The target was an FeS cluster biogenesis domain-containing protein from Gemella.

Target sequence: MANTDNQLILITDVAVGKFQEMLFDADKRDSYLKISIALEGTQMHYAIDIKDELEDGDKVLNFGDLKVLVNEEDELLLKGLEIDYVQDEYGSEFTLHNPNMIEIYDDEDGGCCGNGCCCG

Starting antibody Fv, numbered sequentially along each chain: VH: EVQLVESGGGLVQPKGSLKLSCAASGFDSLFSSTNWVRQAPGKGLEWVARINPPTSPYATYYADSVKDRFTISRDDSQSMLYLQMNNLKTEDTAMYYCVRETLLYSPRGFRIRKFYWGQGTLVTVSA VL: DIQMTQSTSSLSASLGDRVTISCRASQDIGKYLNWYQQKPDGTVKVLIYYANNLHSGVPSRFSGSGSGTDYSLTISNLEQEDIATYFCQQINTFRLTFGGGTKLEIK

Backbone model:
Amino acid sequence: MANTDNQLILITDVAVGKFQEMLFDADKRDSYLKISIALEGTQMHYAIDIKDELEDGDKVLNFGDLKVLVNEEDELLLKGLEIDYVQDEYGSEFTLHNPNMIEIYDDEDGGCCGNGCCCG
Amino acid sequence: EVQLVESGGGLVQPKGSLKLSCAASGFDSLFSSTNWVRQAPGKGLEWVARINPPTSPYATYYADSVKDRFTISRDDSQSMLYLQMNNLKTEDTAMYYCVRETLLYSPRGFRIRKFYWGQGTLVTVSA
Amino acid sequence: DIQMTQSTSSLSASLGDRVTISCRASQDIGKYLNWYQQKPDGTVKVLIYYANNLHSGVPSRFSGSGSGTDYSLTISNLEQEDIATYFCQQINTFRLTFGGGTKLEIK
């Protein structure tokens, strides 16, 4: 786990490395990675963007040389967020989840799995 | 607010060329992939081309029907997306849509791919 | 490529009705499916993303469901403005494929 100025959000060392690699490849090594809240329909989501400047209320979290922006208005919903980068037989991707929010939000309202059954 | 505005459509003769543009605003493109999707008159929607963000680094993909004739590109410094269309055929006549993707992440770890569509620009290829 | 099939090409219903439009994928797409509304003027709007999430500004009378290979869009309390063609689209791969569309008319 990258562990610098980051008590709000956990980002694994693998994920930090991948974000840095992406920023370097895009010639954006001095940019900030901003993590924010997006509300879509009835559910809250996290969004990741690249920013060149801070906005009012932004705080900088440092993960080595990776600079991450979070806005103070979002702190409650971001607290405990865990970010990882995983590879499997279907590809590789960043994963985000927040154990603190699982008790508050459902991830599905009753859709069915294969064979026409509903998943629990 | 996310906005996508296509331009550059028009009337062109077979074997001619045309360059479509898409101006994007309202989000940073570094994590966004972009597609062109078209719809011939009276027909369904057909995916045409995709360009990945700089982090993948700008990998491009094309439908077989346009491969080697069309080129997708992007200029992230100006938030512009392009589709260069060469050796045009009458079957390329369609409304062309710029379709951009952003990613959202649920607290339970699911990744949501969310798409935004422009209004379309009409390309007519006729003798 | 993943093929998307909407078995019903057109559908006629009355105002206030509940209608369901079906979409089937040739293989499991893991809820990576969107629903679109295309108005007669050609305007395309995203209704549903990731099988069952409403896009911003979409009325709550729209809902999506399904998983695996079978998906559906439900419109409850049908209104005149819902006259449109509805497309499903898989987004499990970078090569996006669309269903053939279901044209909804109000009788």

All structures and binding effects described here were computed rather than measured and, however plausible, remain predictions.

## Design 1

The changes VH P54I, Y105W and S106D were together predicted to boost binding over the starting antibody. In CDR-H2, I54 reached target D25, where proline had made no lasting contact. In CDR-H3, W105 kept the tyrosine's backbone hydrogen bond to target Y46 and lay against target I48 and L96, a nonpolar surface plausibly suited to the larger indole ring. D106, like the serine, only grazed the target. The antibody also changed position, and no single change could be credited. This design became the running best.

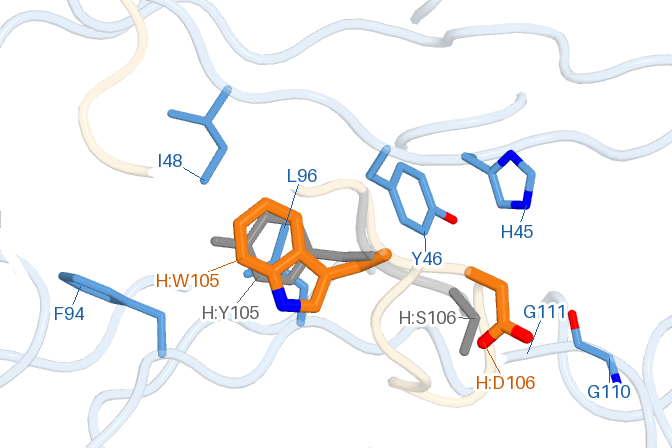
VH Y105W and S106D near target H45, Y46, I48 and L96, with old side chains gray, new ones orange and target residues blue. These views use one predicted model apiece and draw its polar contacts as dashes; the text counts only contacts that most of the models share.

## Design 2

Combining VH R108G and R113Y in CDR-H3 left predicted binding about the same. R108 had rested against target Y105, which glycine merely brushed, and neither residue at VH 113 engaged the target consistently. In a shifted pose, VL S56 met target E40. The R108 side chain thus appeared dispensable in this setting, but the running best was retained.

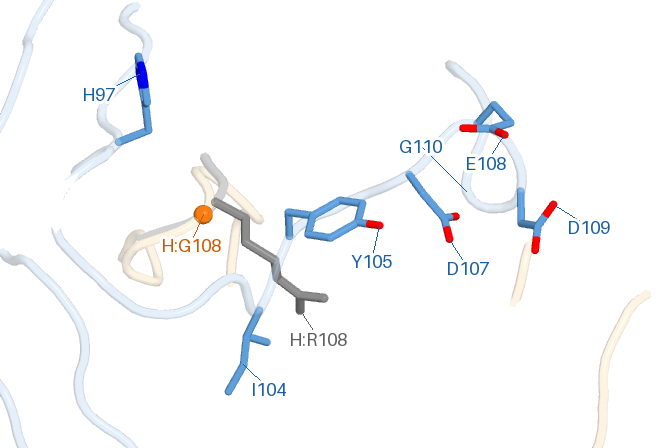
VH R108G near target H97 and Y105.

## Design 3

VH F31K, D106N and G109E were computed to be strongly unfavorable. F31 in CDR-H1 had sat among target F19, M22, I48 and F94, and lysine, whose charge is poorly suited to such a hydrophobic patch, lost these contacts. E109 lacked the glycine's backbone hydrogen bond to target L96, although N106 gained a bond to the backbone of target M44. The antibody moved toward target E89, Y90 and S92, while VH L30 and I54 lost their partners. The losses at VH 31 and 109 were both plausible causes, and the design was set aside.

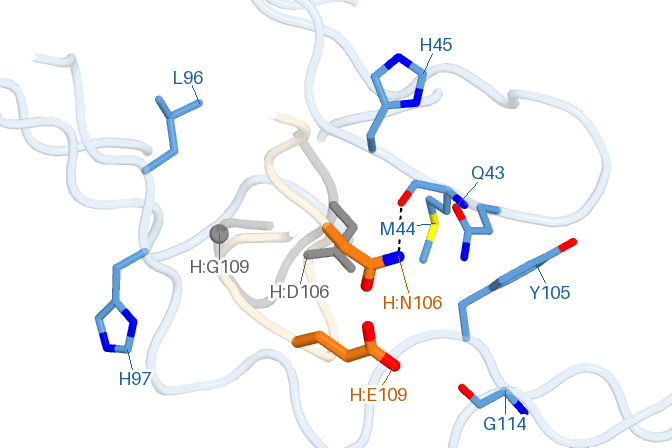
VH D106N and G109E near target M44, H45, L96 and H97.

## Design 4

A large drop in binding was predicted for VH L104F, G109N and K114I, all in CDR-H3. The complex could not be modelled reliably, so only the former contacts offered clues. L104 had touched target A38, H45 and A47, G109 had bonded to the backbone of target L96, and K114 had formed a salt bridge with target E40. Isoleucine cannot supply that charge, and asparagine may restrict a backbone conformation open to glycine, but the effects were inseparable. None of the changes was kept.

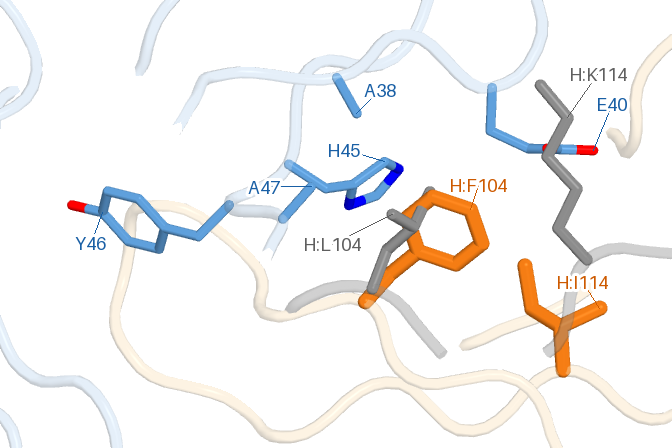
VH L104F and K114I near target A38, E40, H45 and A47.

## Design 5

VH R108K with VL N53D was predicted to diminish binding. Lysine traded the arginine's contact with target Y105 for a salt bridge with target D106, and in CDR-L2, D53 lost a faint contact with target Q43. VH F27 gained target A47, but VH P107 parted from target Y46. Since VH 108 had tolerated glycine in design 2, the cost may have come from the disturbance at P107 or from adding an acid near an acidic target. The running best stood.

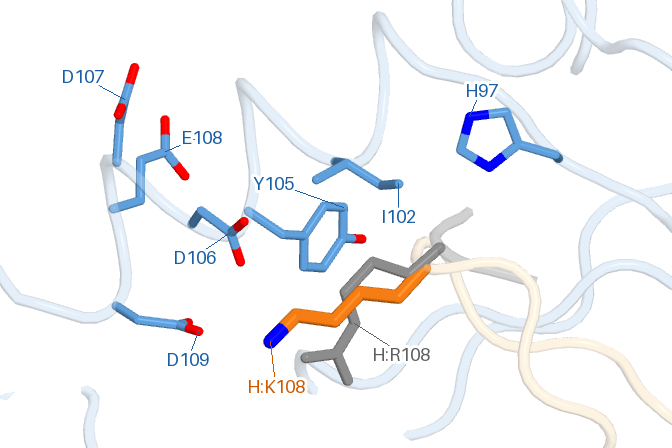
VH R108K near target Y105 and D106.

## Design 6

The CDR-H3 pair VH R111L and R113M was computed to be highly unfavorable. R111 had lain along target E93 and formed a salt bridge with it, whereas leucine only skimmed target N115. Position 113 again had no stable partner. As the antibody repositioned, VH F27 and L30 found new contacts, but VH I54 left target D25 and VH W105 left target I48. Loss of the charge pair was the likeliest explanation, and the pair was discarded.

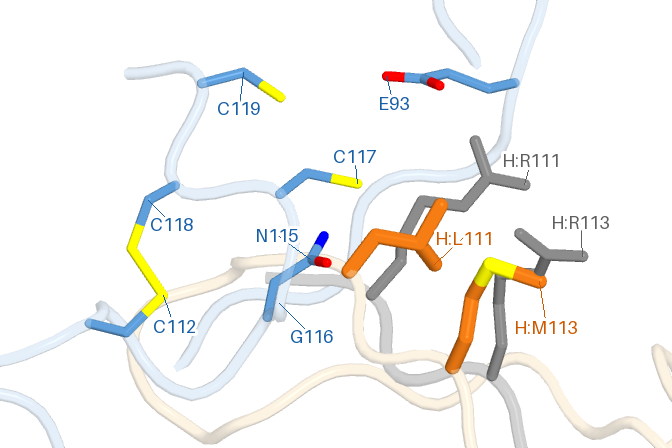
VH R111L and R113M near target E93 and N115.

## Design 7

VH S29D in CDR-H1 and VL Y50D in CDR-L2 were computed to be roughly neutral. Neither position held a persistent target contact before or after, which probably explained why the added negative charge mattered little. The running best was unchanged.

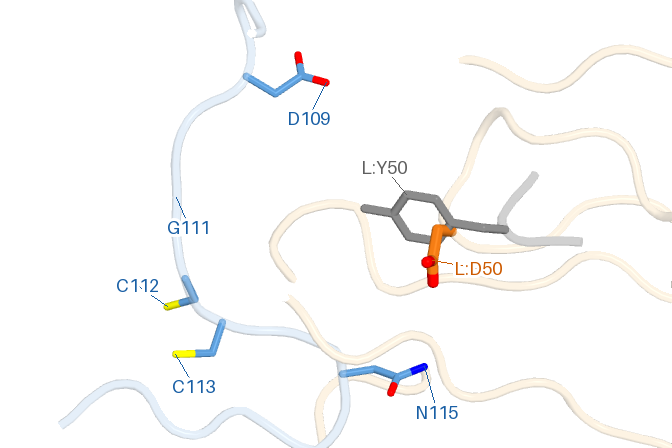
VL Y50D with target D109, G111, C112, C113 and N115.

## Design 8

Introducing VH F27Y and R111F alongside VL N92F was predicted to diminish binding sharply. No dependable placement of the antibody emerged. Previously, VH F27 had only grazed target D49, and VL N92 in CDR-L3 had lacked a regular partner. Suspicion therefore fell on R111F, which, like the leucine in design 6, removed the charge that paired with target E93. These changes were not carried forward.

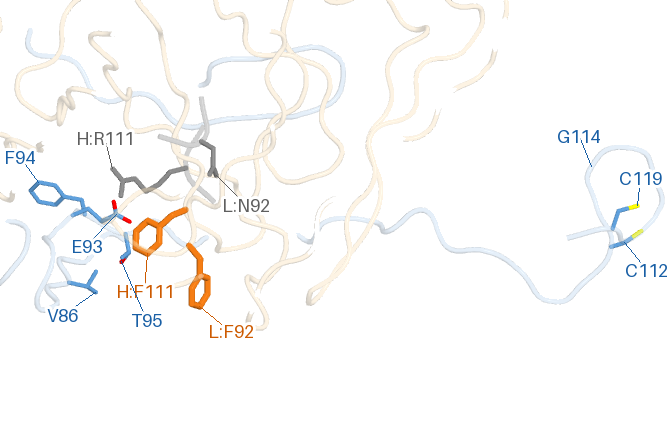
VH R111F and VL N92F with target E93, F94 and T95.

## Design 9

For VH S29R, I54L and L104P, the computed effect was strongly unfavorable. Position 29 remained out of contact, and L54 lost the isoleucine's hold on target D25. P104 touched target H45 and made a backbone hydrogen bond to it, but gave up target A38 and A47. The antibody slid toward target Y90 and S92, breaking the VH P107 backbone bond to target N98 and the VH R111 salt bridge. Proline's rigid backbone may have reshaped CDR-H3, though it was not tested alone. The design was dropped.

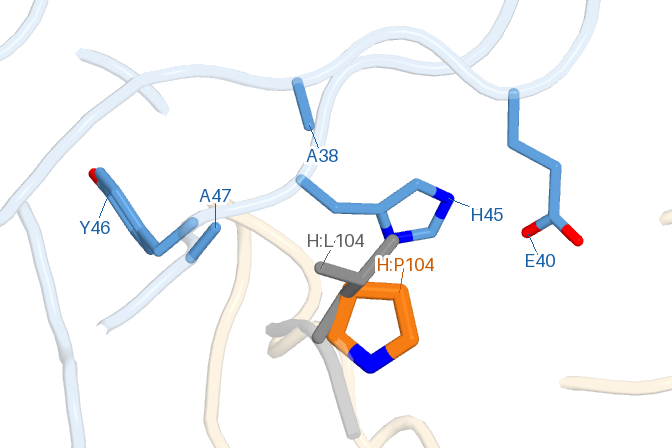
VH L104P near target A38, H45 and A47.

## Design 10

VH G109N, VL Y32F and VL Y49V were predicted to diminish binding greatly. The model gave no trustworthy binding orientation. VL Y32 in CDR-L1 had made no sustained contact, while framework residue VL Y49 had leaned against target E40, which the shorter valine might not reach. Replacement of G109 again accompanied a large predicted loss, suggesting that its backbone approach to target L96 needed glycine. The running best remained in place.

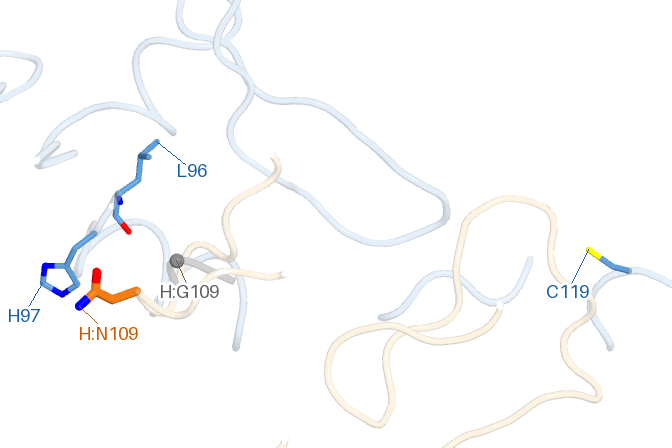
VH G109N near target L96 and H97.

## Design 11

The combination of VH F27P, VH D106E and VL N53R was computed to be markedly unfavorable. The contacts did not explain this result. Old and new residues alike made only glancing contacts: VH 27 with target D49, VH 106 around target M44 to Y46, and VL 53 with target Q43. The combination was not adopted.

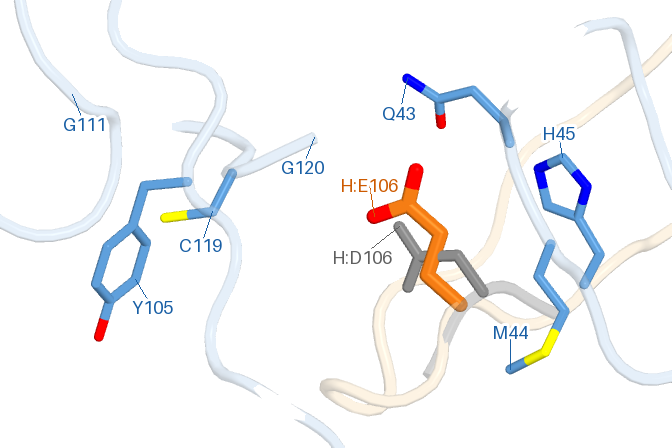
VH D106E near target Q43, M44 and H45.

## Design 12

Binding was predicted to diminish with VH P107Q and VL N92Y. P107 had nestled among target M44, Y46, M101 and Y105, with a backbone hydrogen bond to target N98. Glutamine lost that bond and only brushed the site, while VL 92 stayed out of contact. A compact, nonpolar ring probably fitted these methionines and tyrosines better than a flexible polar side chain. The running best was kept.

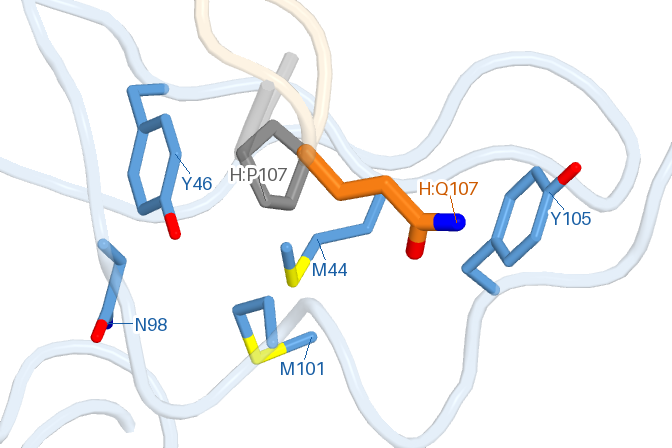
VH P107Q near target M44, Y46, N98, M101 and Y105.

## Design 13

VH P57D and L104Y were predicted to boost binding. Position 57 in CDR-H2 had no consistent contact as either residue. Y104 kept the leucine's contacts with target H45 and A47 and exchanged target A38 for Y46, its flat ring perhaps covering this strand better. VH L30 gained target F19 and VH T55 gained target F94, while VH F31 lost target M22. The result hinted that the phenylalanine in design 4 had not been the main liability, although an indirect benefit from D57 could not be excluded. This design became the running best.

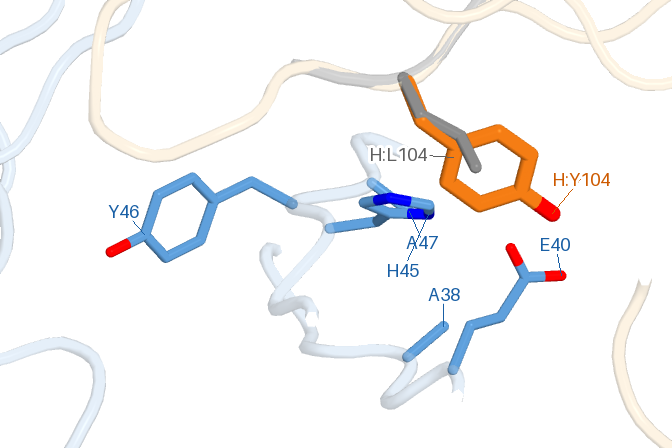
VH L104Y near target A38, H45, Y46 and A47.

## Design 14

VH P107D and K114G were computed to be very unfavorable. The antibody could not be placed with confidence. Aspartate put a charge at the position that had occupied the largely nonpolar site around target M44 and M101. Glycine removed the lysine's salt bridge to target E40 and its hydrogen bond to target H45. Either could have accounted for the loss, and neither was retained.

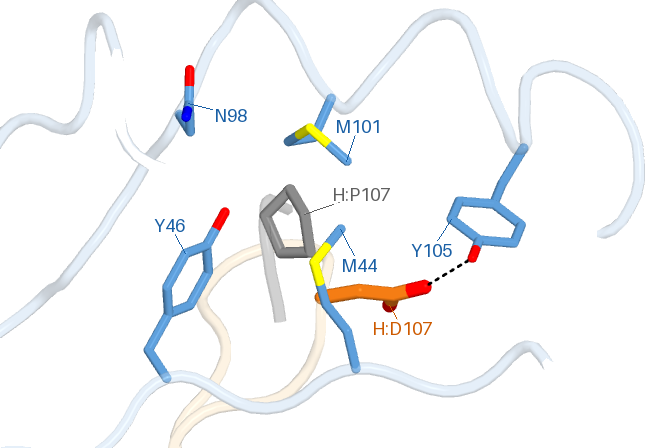
VH P107D near target M44, Y46, N98, M101 and Y105.

## Overall best design

Design 13 was the best overall, carrying VH P54I, P57D, L104Y, Y105W and S106D with VL unchanged. It was predicted to bind far better than the starting antibody, although its modelled interface was only moderately confident.

Final sequence: VH: EVQLVESGGGLVQPKGSLKLSCAASGFDSLFSSTNWVRQAPGKGLEWVARINPITSDYATYYADSVKDRFTISRDDSQSMLYLQMNNLKTEDTAMYYCVRETLYWDPRGFRIRKFYWGQGTLVTVSA VL: DIQMTQSTSSLSASLGDRVTISCRASQDIGKYLNWYQQKPDGTVKVLIYYANNLHSGVPSRFSGSGSGTDYSLTISNLEQEDIATYFCQQINTFRLTFGGGTKLEIK

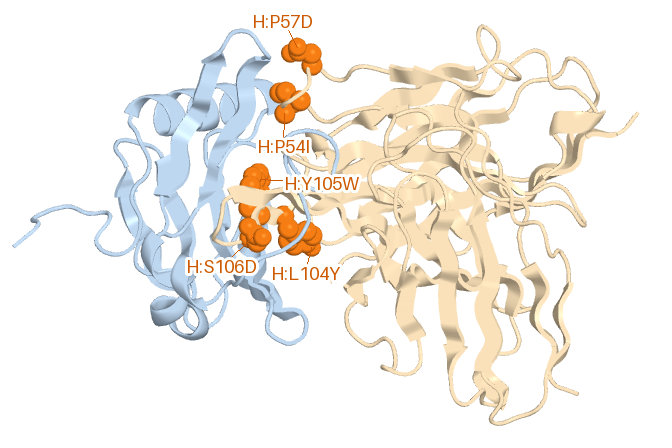
The final complex, with the target pale blue, the antibody pale orange and side chains that differ from the start as orange spheres.

## What the predictions favored

The predictions favored hydrophobic side chains at VH L30, F31 and I54, which with VH T55 covered target F19, M22, I48, I50 and F94. In CDR-H3, they favored tyrosine at 104 along target H45 to A47, tryptophan at 105 against target I48 and L96, and proline at 107 among target M44, Y46, M101 and Y105. Backbone hydrogen bonds from VH W105 and P107 to target Y46 and N98 accompanied this packing. Positive charges were preferred at VH 111 and 114, opposite target E93 and E40, and glycine at VH 109.

Designs fared poorly when they placed lysine at VH 31, proline at VH 104, a polar or charged residue at VH 107 or 109, or an uncharged one at VH 111 or 114. Replacements for VH D106 also appeared only in unfavorable designs, for unclear reasons. Because changes were always tested in groups, these preferences remained inferences. Overall, the predictions favored preserving the hydrophobic contacts, the CDR-H3 backbone bonds and both salt bridges, and new contacts elsewhere did not make up for losing them.